# Fitting a minibinder to a HEPN domain

Let's begin with the surface our binder covers. It is a mostly helical face of a HEPN domain-containing protein from Ignavibacteriales, where aromatic and other nonpolar side chains lie among charged and polar ones.

Here is the target: MRDGMAKDQKEWFLQSEYDYESAQAMFQAGKYIYSVFMCHLSIEKYLKGIYRINQNVEPPRVHSLVFLVEVNKISVPEKFKNFLLEIDDAAVSTRYPDSLILLANEFEISVAHEIMLKTKEFMEWLKNEYQK

And here is our starting minibinder, 73 residues long: NLRREVLGMSKEEAREFYDNEFVPRADELAEKYGQNENGDFDLSKMWDGEDDDDFEDFQLLLAFIVAEAIIQQ

In silico complex, binder last:
Amino acid sequence: MRDGMAKDQKEWFLQSEYDYESAQAMFQAGKYIYSVFMCHLSIEKYLKGIYRINQNVEPPRVHSLVFLVEVNKISVPEKFKNFLLEIDDAAVSTRYPDSLILLANEFEISVAHEIMLKTKEFMEWLKNEYQK
Amino acid sequence: NLRREVLGMSKEEAREFYDNEFVPRADELAEKYGQNENGDFDLSKMWDGEDDDDFEDFQLLLAFIVAEAIIQQ
């Protein structure tokens, strides 16, 4: 933290949107692992922005989307629960790349596309519930 | 925000950004974020960059990844 300024909720939300746009650029370039990574980061930053609103302190330094949903006390619709588990599990797989070479095919174009679509849908749902 | 600026670039602008901003720092960023011989970065090191005092370097790395994607289109 270079200047001691905390990132406010608007900055968290703006960076979240920017990260999703980066996910789209990665997908178009065939960089599917980075596309999924940017989807995760986009959701993570949005949830941290919600935390900033709810608690008015710095969010936890964690990457788990399930954890961030829980600490925000967000009642997630059933249709997104498996998605959140799936993307958190993908994050664990990508954290240990040397031991997971056989999982490289998991980020095929169809998998990355589904994650991008569900990310957009989930983010729109979050906006409707927690930001207007 | 640097990533937002790069997303709006033409292919030629993205090439100029890449050559002027990334190339001079390429060795430093490659070591910091674990770039391998295929040009891929270590995602776990990228995640740590989001959470720590190296925020500016992480934002620059993301901007370079976006710029490379634009150049390859």
């Amino acid at each position: 933290m270079r200047d001691g300024m905390a990132k406010d909720q608007k900055e968290w939300f703006l960076q979240s949107e920017y990260d999703y746009e980066s996910a789209q650029a990665m997908f178009q370039a065939g960089k599917y692992i980075y596309s999924v990574f940017m989807c995760h980061l986009s959701i993570e930053k949005y949830l941290k922005g919600i935390y900033r609103i709810n608690q008015n302190v710095e969010p936890p330094r964690v990457h788990s989307l399930v954890f961030l949903v829980e600490v925000n006390k967000i009642s997630v619709p059933e249709k997104f629960k498996n998605f959140l588990l799936e993307i958190d599990d993908a994050a664990v797989s990508t954290r240990y790349p040397d031991s997971l070479i056989l999982l490289a095919n998991e980020f095929e174009i169809s998998v990355a596309h589904e994650i991008m679509l569900k990310t957009k849908e989930f983010m729109e749902w979050l906006k409707n519930e927690y930001q207007k | 925000n640097l990533r937002r600026e790069v997303l709006g670039m033409s292919k030629e602008e993205a090439r100029e950004f890449y050559d002027n901003e990334f190339v001079p720092r390429a060795d430093e960023l490659a070591e910091k974020y674990g770039q391998n011989e295929n040009g891929d970065f270590d995602l776990s090191k990228m995640w740590d960059g989001e959470d720590d005092d190296d925020f500016e370097d992480f934002q620059l790395l993301l901007a370079f990844i976006v710029a490379e994607a634009i150049i390859q289109q």

Every structure we discuss is computed, and every statement about binding is inferred from those models, with nothing measured.

At the outset, the binder's first helix lies against target Y18 and E21. Its third helix brings L43, M46 and W47 onto the patch around target Y34 and F37, and its fourth covers target S22, M26, M38 and L41. We compare each design with the best one so far, which we call the reference.

## D52T

Carrying D52T, the binder forms a predicted interaction with the target that roughly matches that of the reference. D52 sits in a binder loop with no steady partner, and threonine only grazes target R61. Removing the charge seems to matter little here, and we stay with the starting design.

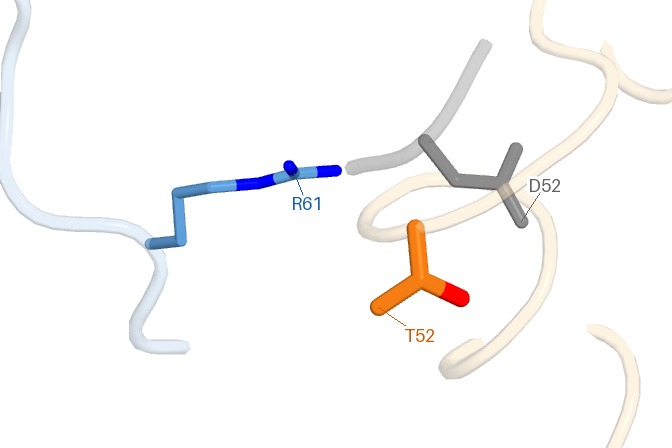
D52T beside target R61, with the old side chain in gray, the new one in orange and the target in blue. Throughout, dashed lines are the polar contacts of just the one model drawn; some don't hold up in repeat predictions, and the text doesn't count them.

## L7W

The computed verdict on L7W is reduced binding. In the binder's first helix, L7 rests against target E21. With tryptophan there, the model cannot place the binder with confidence. The double ring may be too bulky for a spot that accommodates leucine, so we keep L7.

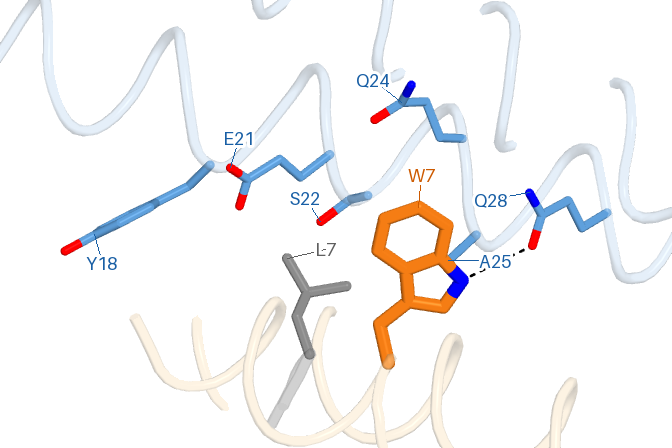
L7W among target Y18, E21, S22, Q24, A25 and Q28.

## Q73L

Applied to the reference, Q73L disfavors binding in the model. Q73, the binder's last residue, only brushes target A25 and Q28, and with leucine the pose is uncertain. Such light contacts don't explain the loss. The glutamine stays.

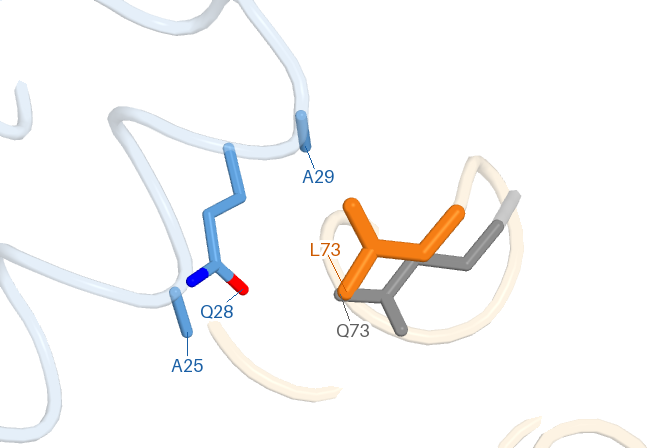
Q73L near target A25, Q28 and A29.

## L62Y

With L62Y, predicted binding goes down. L62, in the binder's fourth helix, meets target M38, one nonpolar side chain against another. Tyrosine brings a rigid ring and a hydroxyl group, which may fit poorly there, although we have no reliable pose in which to check. We retain leucine.

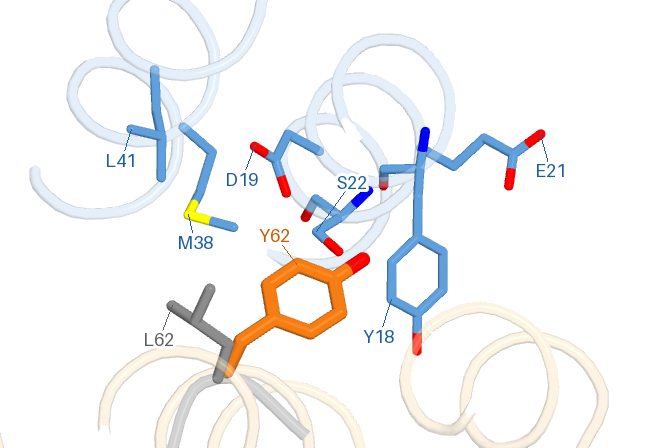
L62Y laid onto the earlier design's pose, with target Y18, D19, E21, S22, M38 and L41.

## N1I

According to the prediction, the N1I variant binds the target worse than the reference. N1, at the very beginning of the binder, leans on target Y18. You might expect isoleucine to suit an aromatic neighbour, yet no trustworthy placement emerges. Perhaps this end of the chain prefers a polar side chain. N1 remains.

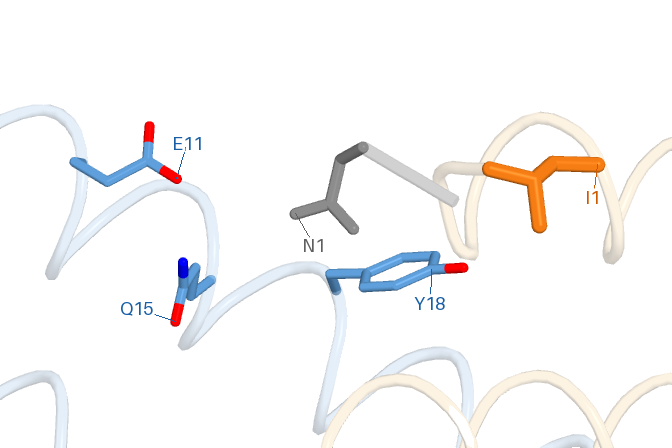
N1I laid onto the earlier design's pose, with target E11, Q15 and Y18.

## F41V

Carrying F41V, the binder forms a modelled interaction that is far weaker than that of the reference. F41 lies in a binder loop and hydrogen-bonds to target Y34 through its backbone. Valine has the same backbone atoms, but the pose becomes doubtful. One interpretation is that the phenylalanine ring helps hold the loop in shape, a job that a short, branched side chain cannot do. We keep F41.

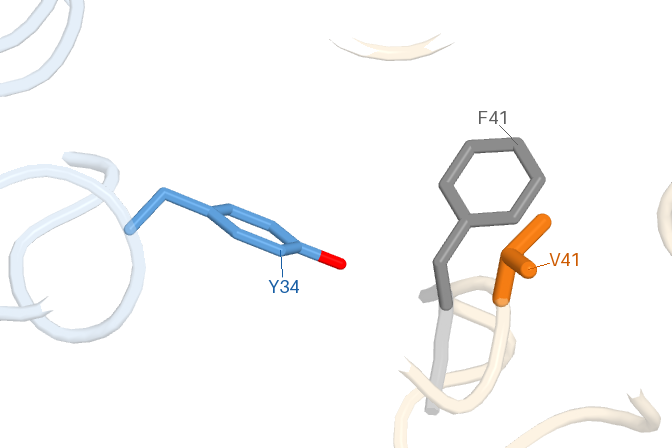
F41V next to target Y34.

## R4K

The verdict on R4K is improved binding, as predicted from the modelled complex. At this position in the binder's first helix, arginine and lysine both lie against target Y18. Each offers a positive charge and a run of methylene groups that can rest on a ring, so the contacts don't tell us why lysine does better. This design becomes the reference.

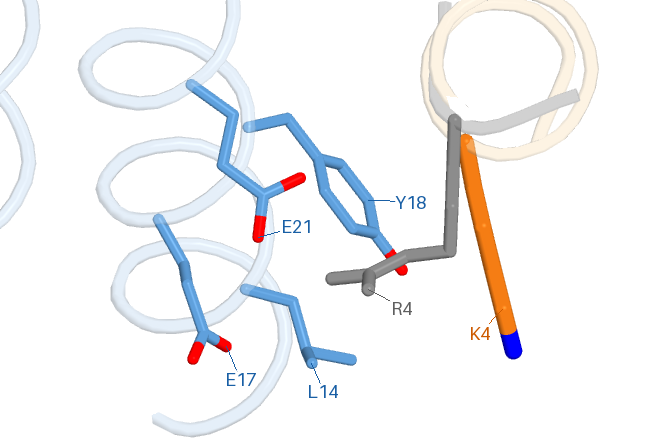
R4K with target L14, E17, Y18 and E21.

## Q59E

Applied to the new reference, Q59E is predicted to favor binding. Neither glutamine nor glutamate makes a lasting target contact from this site in the binder's fourth helix. Elsewhere, binder D51 now settles against target H63. The benefit may be indirect, through longer-range electrostatics or a small structural adjustment. We carry Q59E forward with R4K.

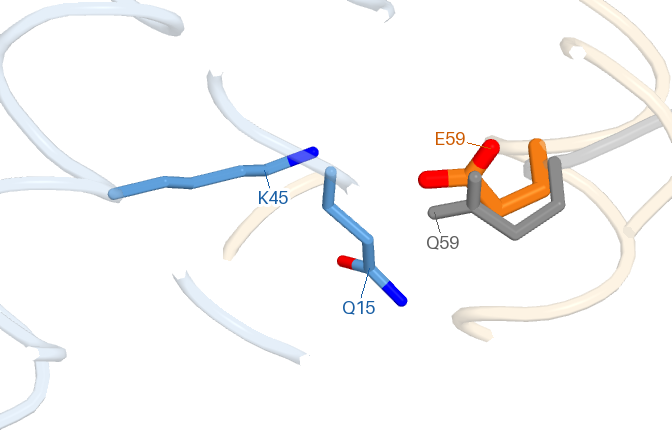
Q59E with target Q15 and K45.

## R3L

With R3L, computed binding stays about where it is. R3, in the binder's first helix, lies on target Y18, forms a salt bridge with target D19 and hydrogen-bonds to target S22, though it also sits near the like charge of target K45. Leucine instead nestles against target S22 and A25, and the binder shifts.

Binder N1 and L2 gain hydrogen bonds to target Y18, binder K4 moves from that tyrosine to target E21, and binder L7 loses its hold on both. The gains and losses appear to cancel, so a similar outcome can conceal a different interface. The reference keeps R3.

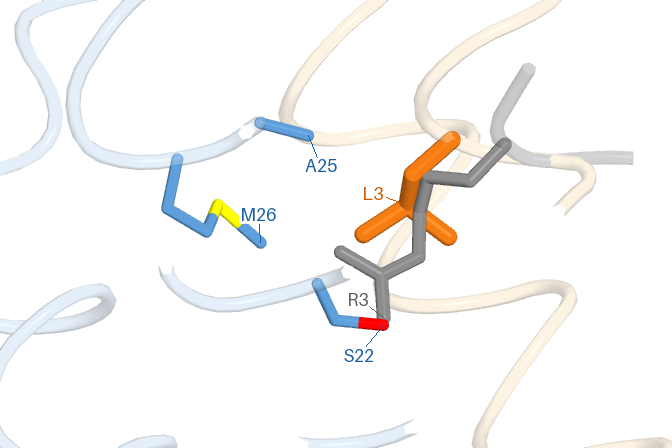
R3L with target S22, A25 and M26, the old binder laid onto the new pose.

## I65L

According to the prediction, the I65L variant binds the target better than the reference. From the binder's fourth helix, isoleucine touches target M26 and Y34. Leucine keeps both and also reaches target M38, while binder F58 picks up contact with target L41. These side chains are the same size, so moving the branch point probably lets leucine fit this nonpolar patch more closely. I65L joins the reference.

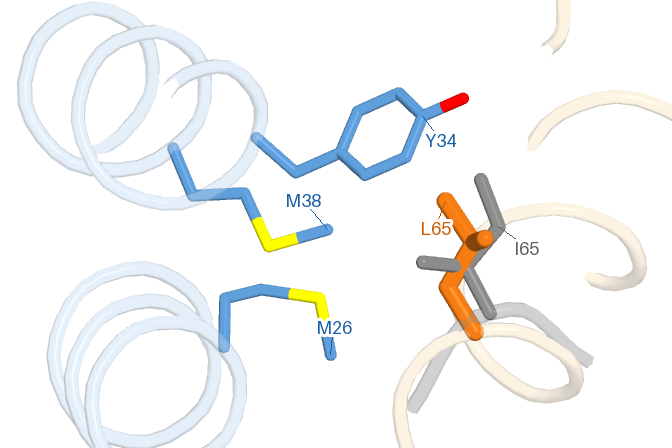
I65L against target M26, Y34 and M38.

## F55E

Carrying F55E, the binder is expected to hold the target about as well as the reference does. F55, in the binder's fourth helix, only skims target K7, and glutamate finds no steady partner. Notice that a nearby lysine doesn't guarantee a salt bridge. We leave this change behind.

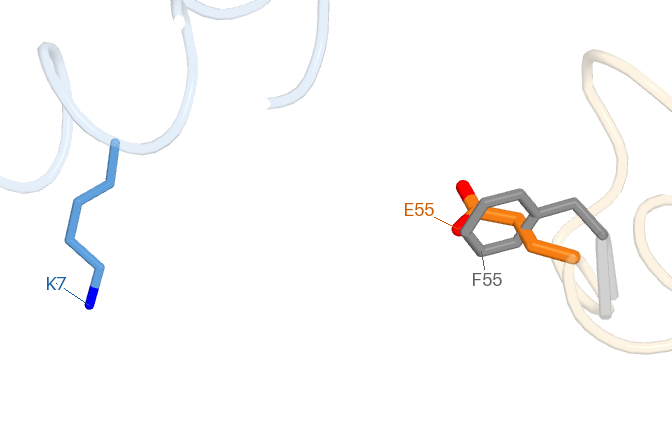
F55E near target K7.

## Y18I, L43I and E68A

The predicted verdict on Y18I, L43I and E68A together is improved binding. This Y18 is the binder's own, in its second helix, and neither it nor its replacement steadily touches the target. In the third helix, I43 covers target I33, Y34, F37 and T94, just as leucine does. In the fourth, E68A gives up a salt bridge with target K31.

Meanwhile, binder N1 gains a hydrogen bond to target E11, and binder Q72 gains one to the backbone of target A29. We can't credit any single change, but the salt bridge is evidently dispensable in this combination. All three enter the reference.

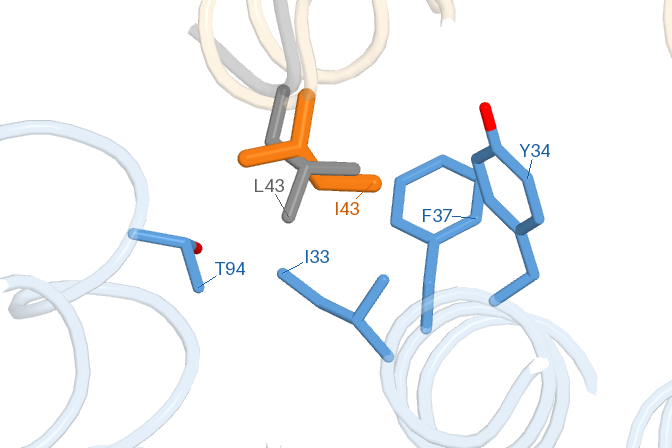
L43I with target I33, Y34, F37 and T94.

## R3L, D19E and S44G

Applied to the reference, R3L, D19E and S44G strongly disfavor modelled binding. Leucine at binder position 3 loses arginine's salt bridge and hydrogen bond, and merely grazes target Y18, D19, S22 and M38. The binder's own position 19, in its second helix, has no steady target contact either way. In the third helix, S44 lightly touches target T94 and R95, whereas glycine makes a backbone-to-backbone hydrogen bond with that arginine.

Other contacts appear, including binder D42 on target P97 and a hydrogen bond from binder W47 to target H63. But binder I43 comes away from target I33 and T94, and binder N1 from target E11. The losses seem to dominate, and the reference stands.

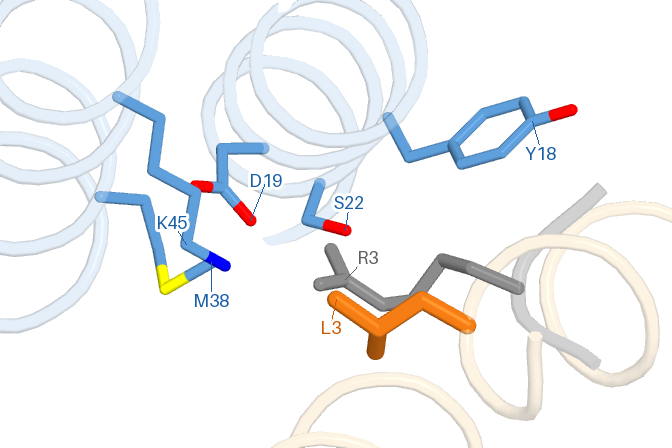
R3L, from the design with D19E and S44G, beside target Y18, D19, S22, M38 and K45.

## R3L, S44G and Q72S

With R3L, S44G and Q72S, predicted binding goes down sharply. Binder L3 again makes only glancing contacts, and G44, like serine, just brushes target T94 and R95. In the fourth helix, the shorter S72 loses glutamine's hydrogen bond to the backbone of target A29.

The pose moves. Binder W47 gains a hydrogen bond to target H63 and binder L62 meets target M38, but binder N1, F41 and I43 lose their links to target E11, Y34 and I33, respectively. We can't divide the cost among the changes, and we adopt none.

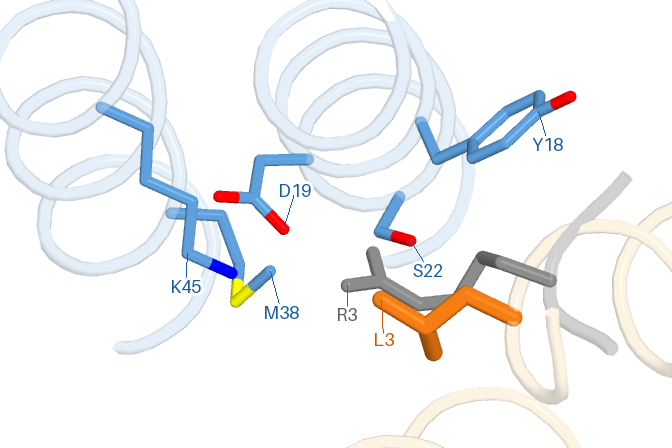
R3L, from the design with S44G and Q72S, beside target Y18, D19, S22, M38 and K45.

## R3L, F41Y and S44G

According to the prediction, the variant with R3L, F41Y and S44G binds far worse than the reference. Binder L3 hardly engages the target. Y41 gives up the binder loop's backbone hydrogen bond to target Y34 for a faint touch on target P97, and binder G44 bonds to the backbone of target R95.

Binder W47 and D48 gain hydrogen bonds to target H63, but binder I43 leaves target I33 and Y34, and binder N1 loses target E11. Loosening around that tyrosine plausibly contributes, though this design doesn't isolate F41Y. The reference is unchanged.

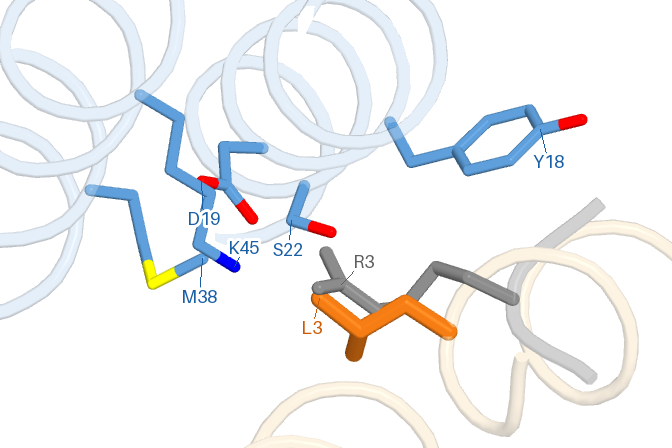
R3L, from the design with F41Y and S44G, beside target Y18, D19, S22, M38 and K45.

## S44G

Carrying S44G alone, the binder forms a computed interaction that is weaker than that of the reference. Serine lightly touches target T94 and R95, and glycine only the latter. Hydrogen bonds to target H63 and R61 appear, yet binder F41 loses its bond to target Y34, and binder I43 slips off target I33 and T94.

Glycine makes a backbone more flexible and may unsettle the third helix. It probably explains part of the loss in the combined designs, although they fare worse still. We keep serine.

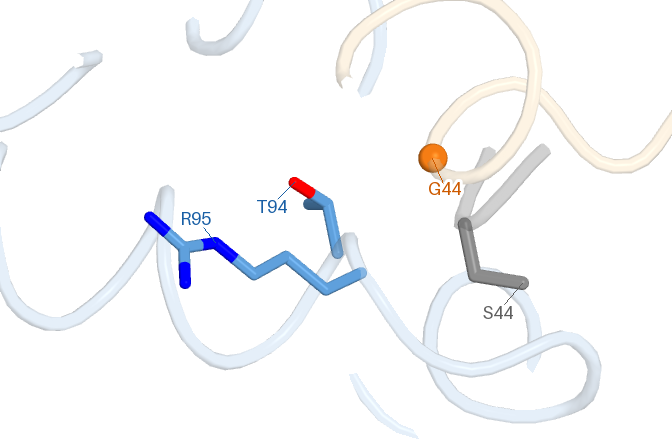
S44G with target T94 and R95.

## E28Y

The modelled verdict on E28Y is greatly reduced binding. At this site in the binder's second helix, neither residue has a steady target contact. Even so, binder N1, F41 and I43 lose target E11, Y34 and I33, respectively, while hydrogen bonds to target H63 and R61 appear again. Local contacts can't explain this, and the change may act through the binder's own fold. E28 stays.

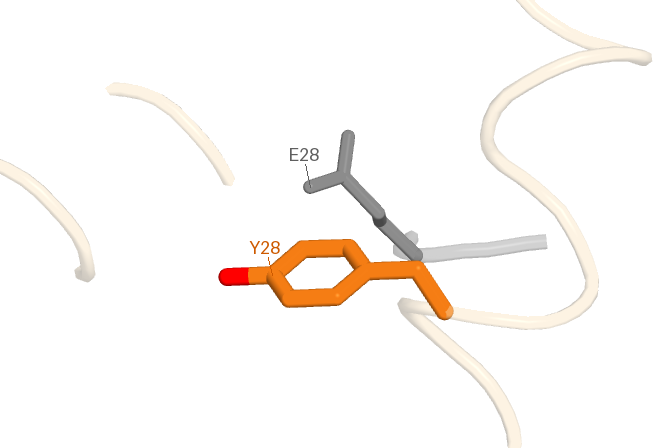
E28Y, with no target residue close enough to be drawn.

## R4K, Y18I, L43I, Q59E, I65L and E68A together

Our best design carries these six changes. It is predicted to bind far better than the starting design, and its interface is modelled with confidence.

Here is its sequence: NLRKEVLGMSKEEAREFIDNEFVPRADELAEKYGQNENGDFDISKMWDGEDDDDFEDFELLLAFLVAAAIIQQ

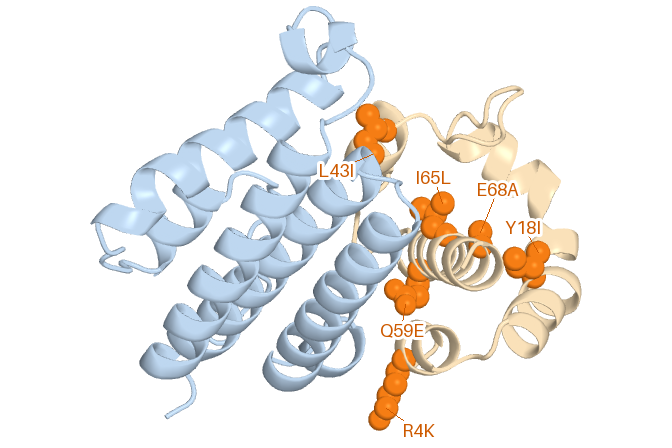
The whole final complex, with the target in pale blue, the binder in pale orange and the side chains that differ from the start as orange spheres.

So what does this target want? The predictions favor closely fitted nonpolar side chains over target I33, Y34, F37 and M38. Binder I43, M46, W47 and F58 gather around target F37, and leucine suits binder position 65 better than isoleucine. Beside this patch, they favor phenylalanine at binder position 41, with its backbone bonded to target Y34, and serine over glycine at 44.

Around target Y18, the favored binder residues are a polar N1, a lysine at 4 and a modestly sized L7, with R3 reaching target D19 and S22. Leucine at 3 is tolerated in one shifted pose but brings no predicted gain. Polar contacts complete the interface: binder D48 and D53 pair with target R95 and R61, and binder Q72 bonds to the backbone of target A29.

The predictions argue against tryptophan at binder position 7, tyrosine at 62 or 28, valine at 41, and the nonpolar replacements tried at either end of the chain. Above all, they favor preserving the fit around target I33 and Y34, since extra hydrogen bonds to target H63 do not rescue the designs that lose it.